Engineer: The target is a helix-turn-helix DNA binding domain protein from Orchidvirus.

Target sequence: MKVTVTQEHIDKGKPWEICNCPIALALKEKGFANVEVSTLAISVGKNNQALLNHYSVPSIAKQFIKAFDDGQTVEPFEFETRRYNNED

Starting binder: SKKERRKMIIEESKKQVIIGREILKENGMDKDLEKLGVDLDLLEKKMKKLPEDYMDEWESILKKAEYEMRKSPRSAKFFLSHSKIIVNN

Predicted starting complex, target first:
């Protein structure tokens, strides 16, 4: 899955929020109803599903999350991610 | 055995909930701590019934949980929120 984070997502995103950070807003724009984002996982689902699908967090996305939460200026970027079930 | 593995994952999940709570408390995140309450007995009950493929993904998250939560309290919020999702499943 490719995730594209725009300047609009950055401007509207809130630091320290698992549901409203720039990456979470980008995922909601792609049509996911339930979104939670951290350095542990990117988790998404449709509707009010009890169980979410967990995607891995690439190093570039972890760096973005930490920089944004620390109040640093961040740039638009994109990354690809995969379901966690691809790890041994 | 698969039963023993699931039991170990459940016990580790409960430990990480406790750690996540302490991290939120140490960082003054009292509103998040109040909102993200997780009943550990109910968590265990629900995790005994989770699909094996979900448990595989959850175990991968657990391996990183303490490390990431201590470096980023946002990840503690995430972990507690997901534990609450399991409880409410």
């Amino acid at each position: 899955m490719k995730v594209t984070v725009t300047q609009e997502h950055i401007d509207k995103g809130k630091p320290w929020e698992i549901c409203n950070c720039p990456i979470a807003l980008a995922l909601k724009e792609k049509g996911f109803a339930n979104v939670e984002v951290s350095t542990l996982a990117i988790s998404v689902g449709k509707n009010n599903q009890a169980l979410l699908n967990h995607y891995s967090v690439p190093s570039i996305a972890k760096q973005f999350i930490k920089a944004f939460d620390d109040g640093q200026t961040v740039e638009p970027f994109e990354f690809e991610t995969r379901r966690y079930n691809n790890e041994d | 055995s698969k039963k023993e593995r699931r039991k170990m994952i459940i016990e580790e999940s409960k430990k990480q909930v406790i750690i996540g709570r302490e991290i939120l408390k140490e960082n003054g995140m009292d509103k998040d701590l109040e909102k993200l309450g997780v009943d550990l007995d109910l968590l265990e009950k629900k995790m005994k019934k989770l699909p094996e493929d979900y448990m595989d993904e959850w175990e991968s998250i657990l391996k990183k949980a303490e490390y990431e939560m201590r470096k980023s309290p946002r990840s503690a919020k995430f972990f507690l929120s997901h534990s609450k999702i399991i409880v409410n499943n």

Analyst: All structures and effects discussed here come from computation, not experiment.

Engineer: Does R74F disrupt the binder's association with the target?

Analyst: Yes, severely, according to the prediction. The binder's Arg74, in helix 5, forms a salt bridge with target Asp69, hydrogen-bonds to the backbone of Glu17 and Val37, and lies against Trp16, Cys21 and Ile65. Phenylalanine cannot supply those polar bonds, and the mutant has no reliable placement.

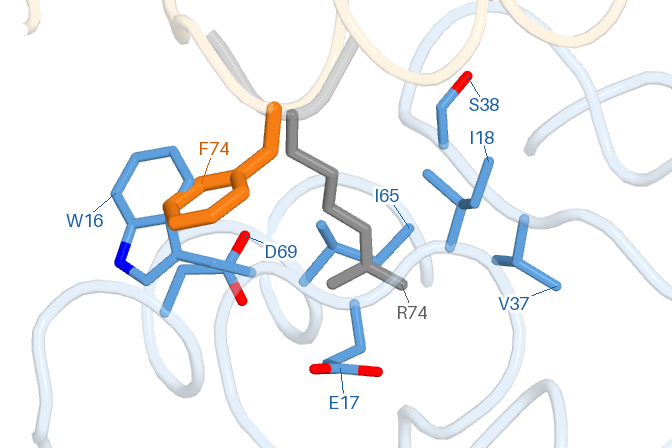
R74F overlaid on the parent pose near target Trp16, Glu17, Val37 and Asp69, with the old side chain gray, the new one orange and target residues blue. Dashes in these pictures mark polar contacts in a single prediction; some don't hold up in repeat predictions, and the text doesn't count them.

Engineer: How do you rate the loop substitution S72K?

Analyst: Very harmful to predicted binding. The binder's Ser72 only grazes target Thr39, yet with lysine no dependable complex emerges. A long, positive side chain may be unwelcome near the target's Lys62 and Lys66.

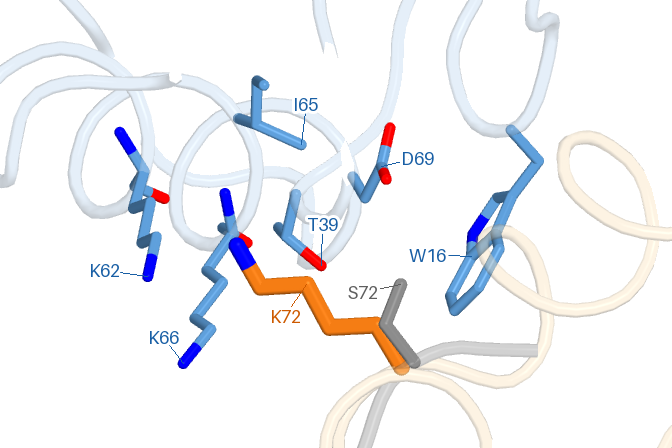
S72K overlaid on the parent pose near target Thr39, Lys62 and Lys66.

Engineer: Is N89W an upgrade or a downgrade?

Analyst: Neither; a predicted sideways move. The binder's terminal Asn89 touches target Ala50 and Leu51. Tryptophan keeps only Leu51, so its bulk appears to buy nothing.

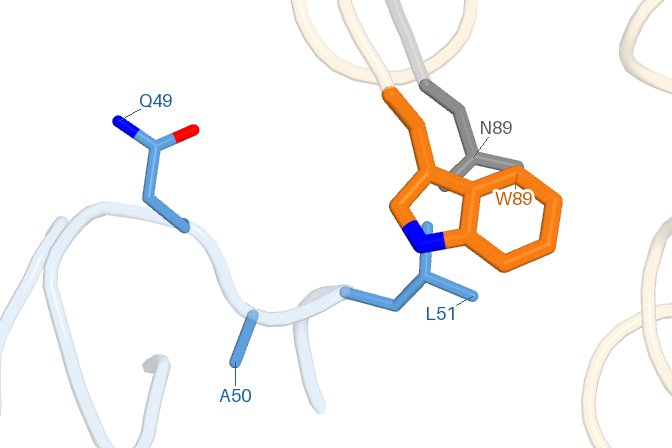
N89W beside target Ala50 and Leu51.

Engineer: Does R74T disrupt association?

Analyst: Yes, modelled association suffers badly, with no trustworthy pose. Threonine is polar, but uncharged and probably too short to reach the target backbone that arginine engages.

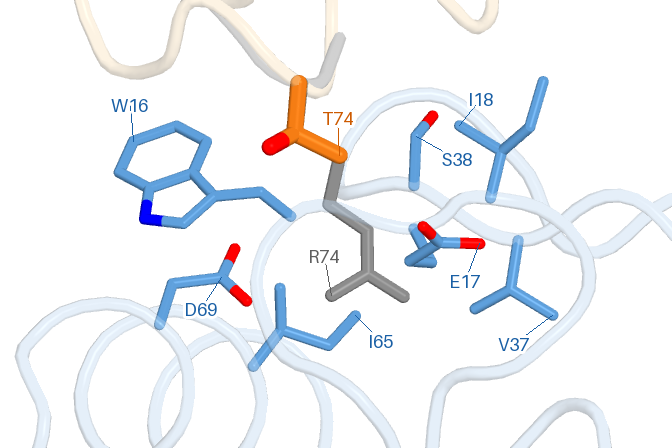
R74T overlaid on the parent pose near target Glu17, Val37 and Asp69.

Engineer: Rate R74V as a modification.

Analyst: Very harmful, the prediction says. The binder sits differently, and valine merely brushes target Glu36, Ser43 and His54. That shift suggests arginine helps set the binder's orientation.

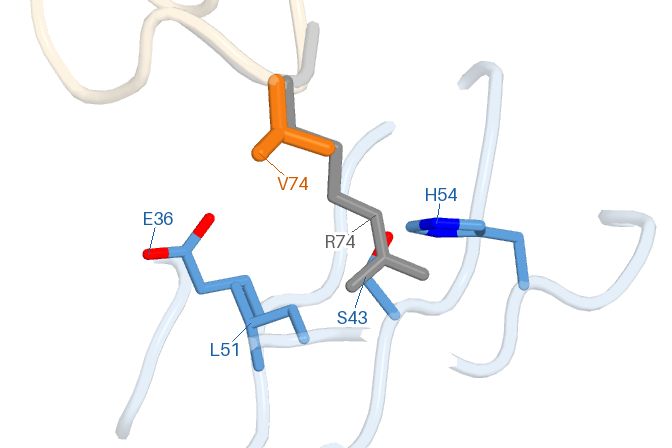
R74V near target Glu36, Ser43 and His54, with the parent overlaid on the new pose.

Engineer: Is the H82Q mutant an upgrade or a downgrade?

Analyst: A large predicted upgrade, and it becomes the parent sequence. In binder helix 5, His82 hydrogen-bonds to target Glu36 and Ser43 and rests against His54. Glutamine keeps those bonds and also hydrogen-bonds to His54. Its flexible amide, both donor and acceptor, may fit this polar patch better than a rigid ring.

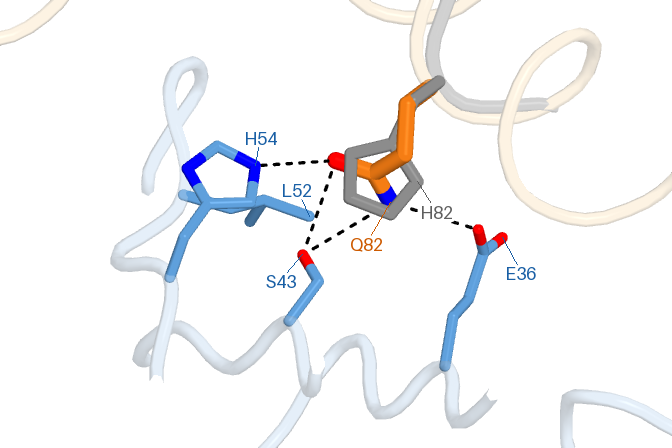
H82Q among target Glu36, Ser43 and His54.

Engineer: On that parent sequence, does R74M disrupt association?

Analyst: Yes, predicted association falls sharply. The pose changes, and methionine touches only target Trp16. A long, flexible side chain seems insufficient without arginine's charged, hydrogen-bonding tip.

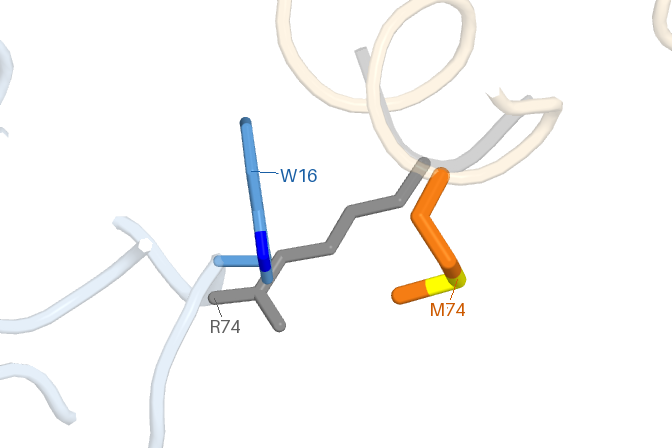
R74M beside target Trp16, with the parent overlaid on the new pose.

Engineer: How does S60V rate?

Analyst: Neutral, by the prediction. In binder helix 4, valine keeps serine's contact with target Tyr84 but loses its hydrogen bonds to Asn85 and Asn86. Gains elsewhere, including a hydrogen bond from binder Lys64 to target Tyr84, may compensate.

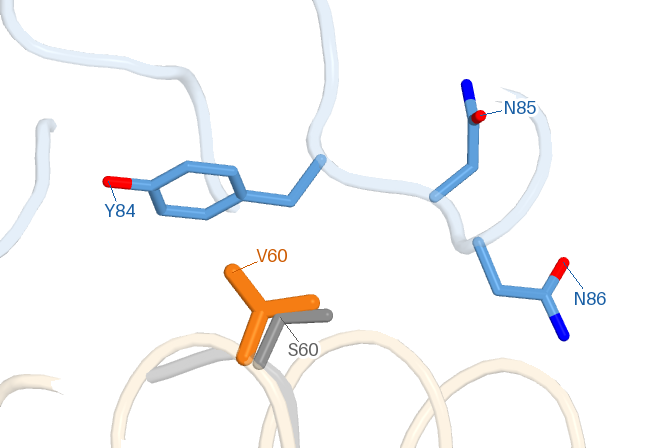
S60V beside target Tyr84, Asn85 and Asn86.

Engineer: Is Q82K an upgrade or a downgrade?

Analyst: A downgrade in computed binding. Lysine gains a salt bridge with target Glu36 and still hydrogen-bonds to Ser43, but loses His54. Binder Leu50 and Asn89 also let go of target Leu51. The charge pairing apparently does not repay those losses.

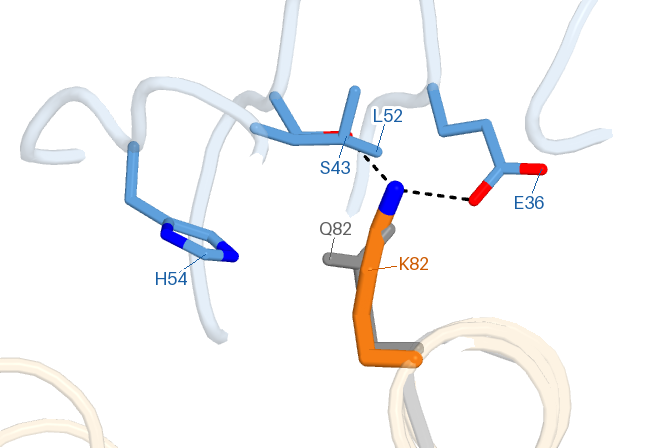
Q82K among target Glu36, Ser43, Leu52 and His54.

Engineer: Does L50I disrupt association?

Analyst: No, predicted association is essentially unaffected. Leu50, in a binder loop, leans on target Leu51. Isoleucine hardly reaches it, and binder Pro51 loses it too, suggesting that this contact contributes little.

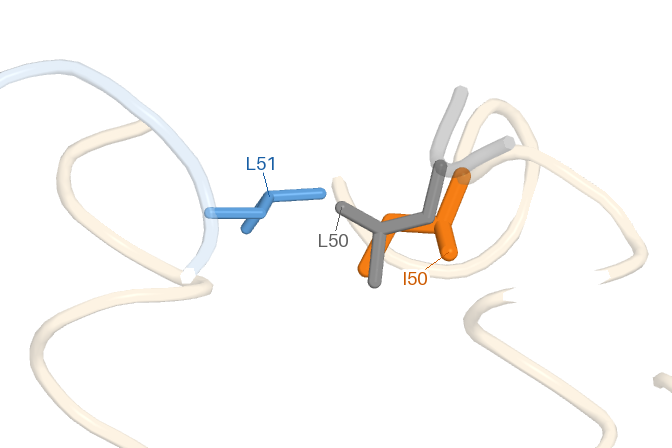
L50I beside target Leu51.

Engineer: Rate the Q82Y substitution.

Analyst: Very harmful to expected binding. Tyrosine lies against target Leu52 and His54 and bonds to the Leu52 backbone, giving up glutamine's hydrogen bonds to Glu36, Ser43 and His54. The ring is probably too bulky to take the amide's place.

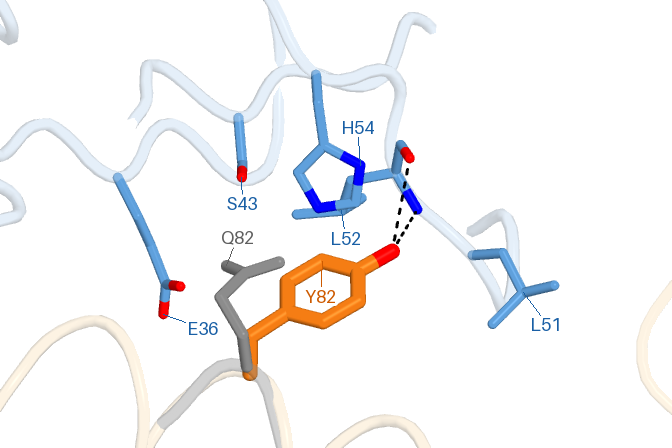
Q82Y among target Glu36, Ser43, Leu52 and His54.

Engineer: Is F78I an upgrade or a downgrade?

Analyst: A steep predicted downgrade. Phe78, in binder helix 5, covers target Glu36, Val37, Ser38, Leu40, Ala41 and Ser43. The mutant adopts another pose, with isoleucine against target Trp16. Branching close to the backbone may fit the original site poorly.

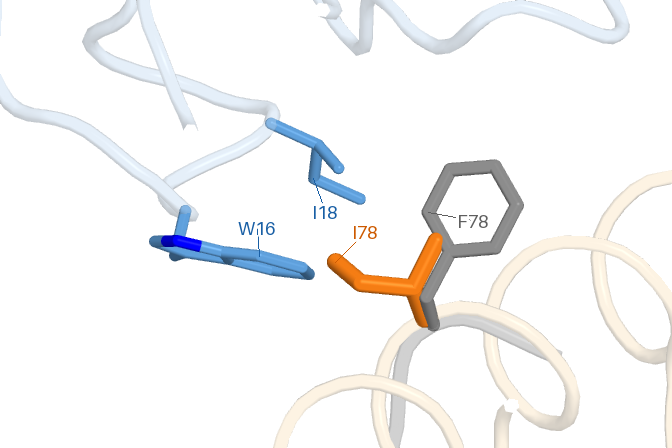
F78I near target Trp16 and Ile18, with the parent overlaid on the new pose.

Engineer: Does K64Q disrupt association?

Analyst: No, modelled association stays about level. Lys64, in binder helix 4, touches target Tyr84 and forms a salt bridge with Asp88. Glutamine instead hydrogen-bonds to target Lys62, and some packing is gained elsewhere, so the salt bridge looks replaceable.

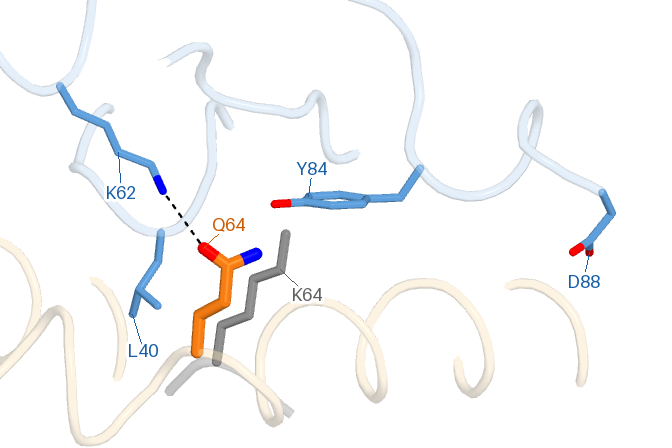
K64Q among target Lys62, Tyr84 and Asp88.

Engineer: How do you rate F78L?

Analyst: Beneficial in the prediction, so it joins H82Q in the parent sequence. Leucine retains target Glu36, Val37, Ser38 and Ala41 while releasing Leu40 and Ser43. Binder Ser75 gains a hydrogen bond to target Ser38, and binder Tyr54 and Trp58 gain contacts with target His54, though some other contacts lapse. Smaller than phenylalanine and branched farther out than isoleucine, leucine may let the helix settle more snugly.

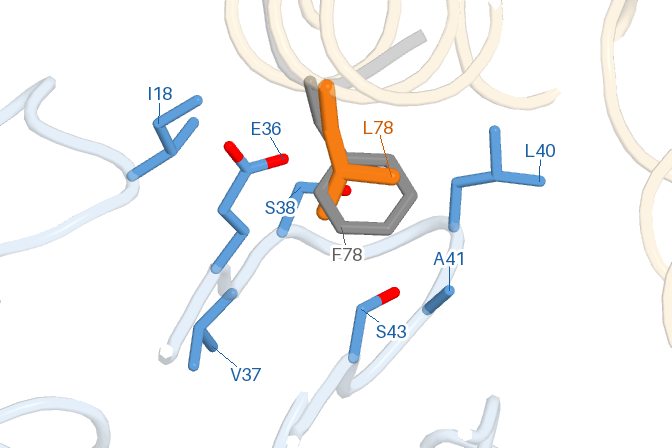
F78L against target Glu36, Val37, Ser38 and Ala41.

Engineer: Is S72R an upgrade or a downgrade?

Analyst: A major downgrade, as computed. Serine only skims target Trp16 and Thr39, whereas arginine lies against Trp16 in an altered pose. As with lysine, size or positive charge could be responsible; these mutants do not separate the two.

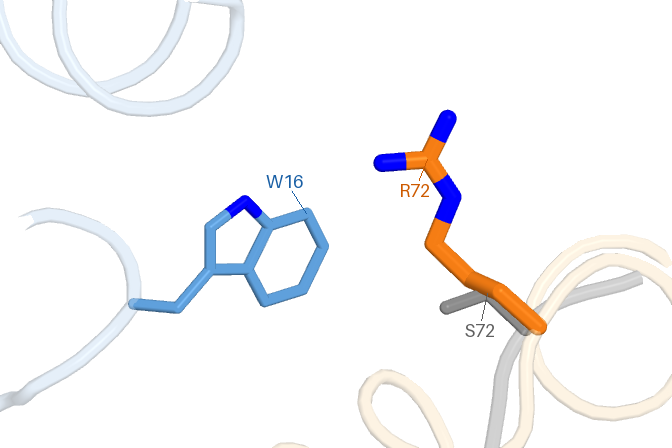
S72R beside target Trp16, with the parent overlaid on the new pose.

Engineer: Does R74A disrupt association?

Analyst: Yes, severe disruption is predicted, and no convincing pose remains. Alanine removes the salt bridge to target Asp69 and the bonds to the Glu17 and Val37 backbone. Since it is unlikely to clash, the loss of arginine's interactions is the probable cause.

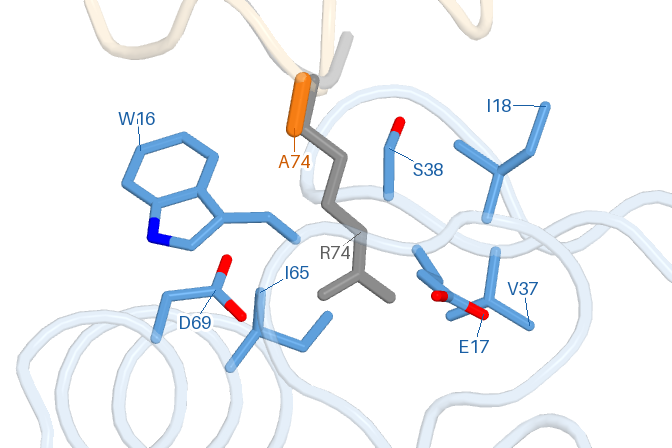
R74A overlaid on the parent pose near target Glu17, Val37 and Asp69.

Engineer: Rate E59Q as a modification.

Analyst: Neutral for predicted binding. At this position in binder helix 4, glutamate and glutamine both scarcely reach target Asn86, so the charge seems to matter little.

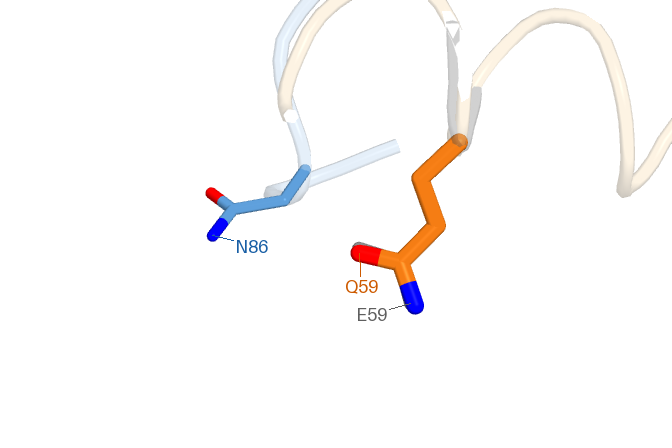
E59Q beside target Asn86.

Engineer: Which design comes out best overall?

Analyst: The one carrying H82Q and F78L. It is predicted to bind far better than the start, with a confidently modelled interface.

Its sequence: SKKERRKMIIEESKKQVIIGREILKENGMDKDLEKLGVDLDLLEKKMKKLPEDYMDEWESILKKAEYEMRKSPRSAKLFLSQSKIIVNN

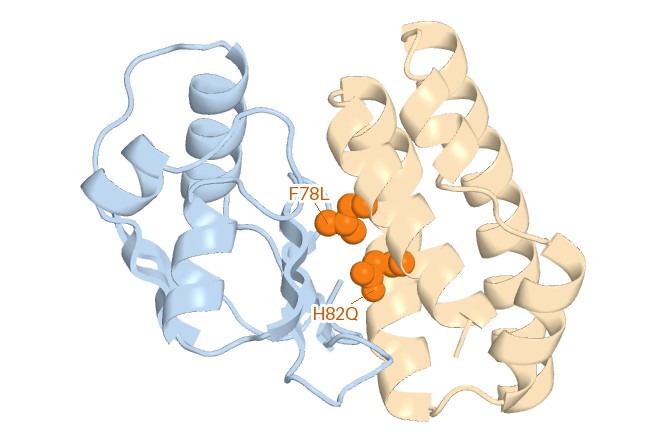
The whole final complex, with the target pale blue, the binder pale orange, and the H82Q and F78L side chains as orange spheres.

Engineer: What does this target want from a binder?

Analyst: The predictions favor an interface built around binder helix 5. Position 74 calls for arginine, pairing with target Asp69 and reaching the backbone of Glu17 and Val37; every replacement tried fares far worse. At 78, leucine is preferred against the target's Glu36 to Ala41 stretch, with phenylalanine second and isoleucine far behind. At 82, glutamine beats histidine, lysine and tyrosine. In the final design it hydrogen-bonds to target Glu36 and rests on Leu52 and His54, so an adaptable amide may matter more than any fixed set of bonds.

The predictions also favor keeping the small serine at binder position 72 and avoiding long, positive side chains there. Binder positions 50, 59, 60, 64 and 89 each tolerate the substitution tried, without a clear gain.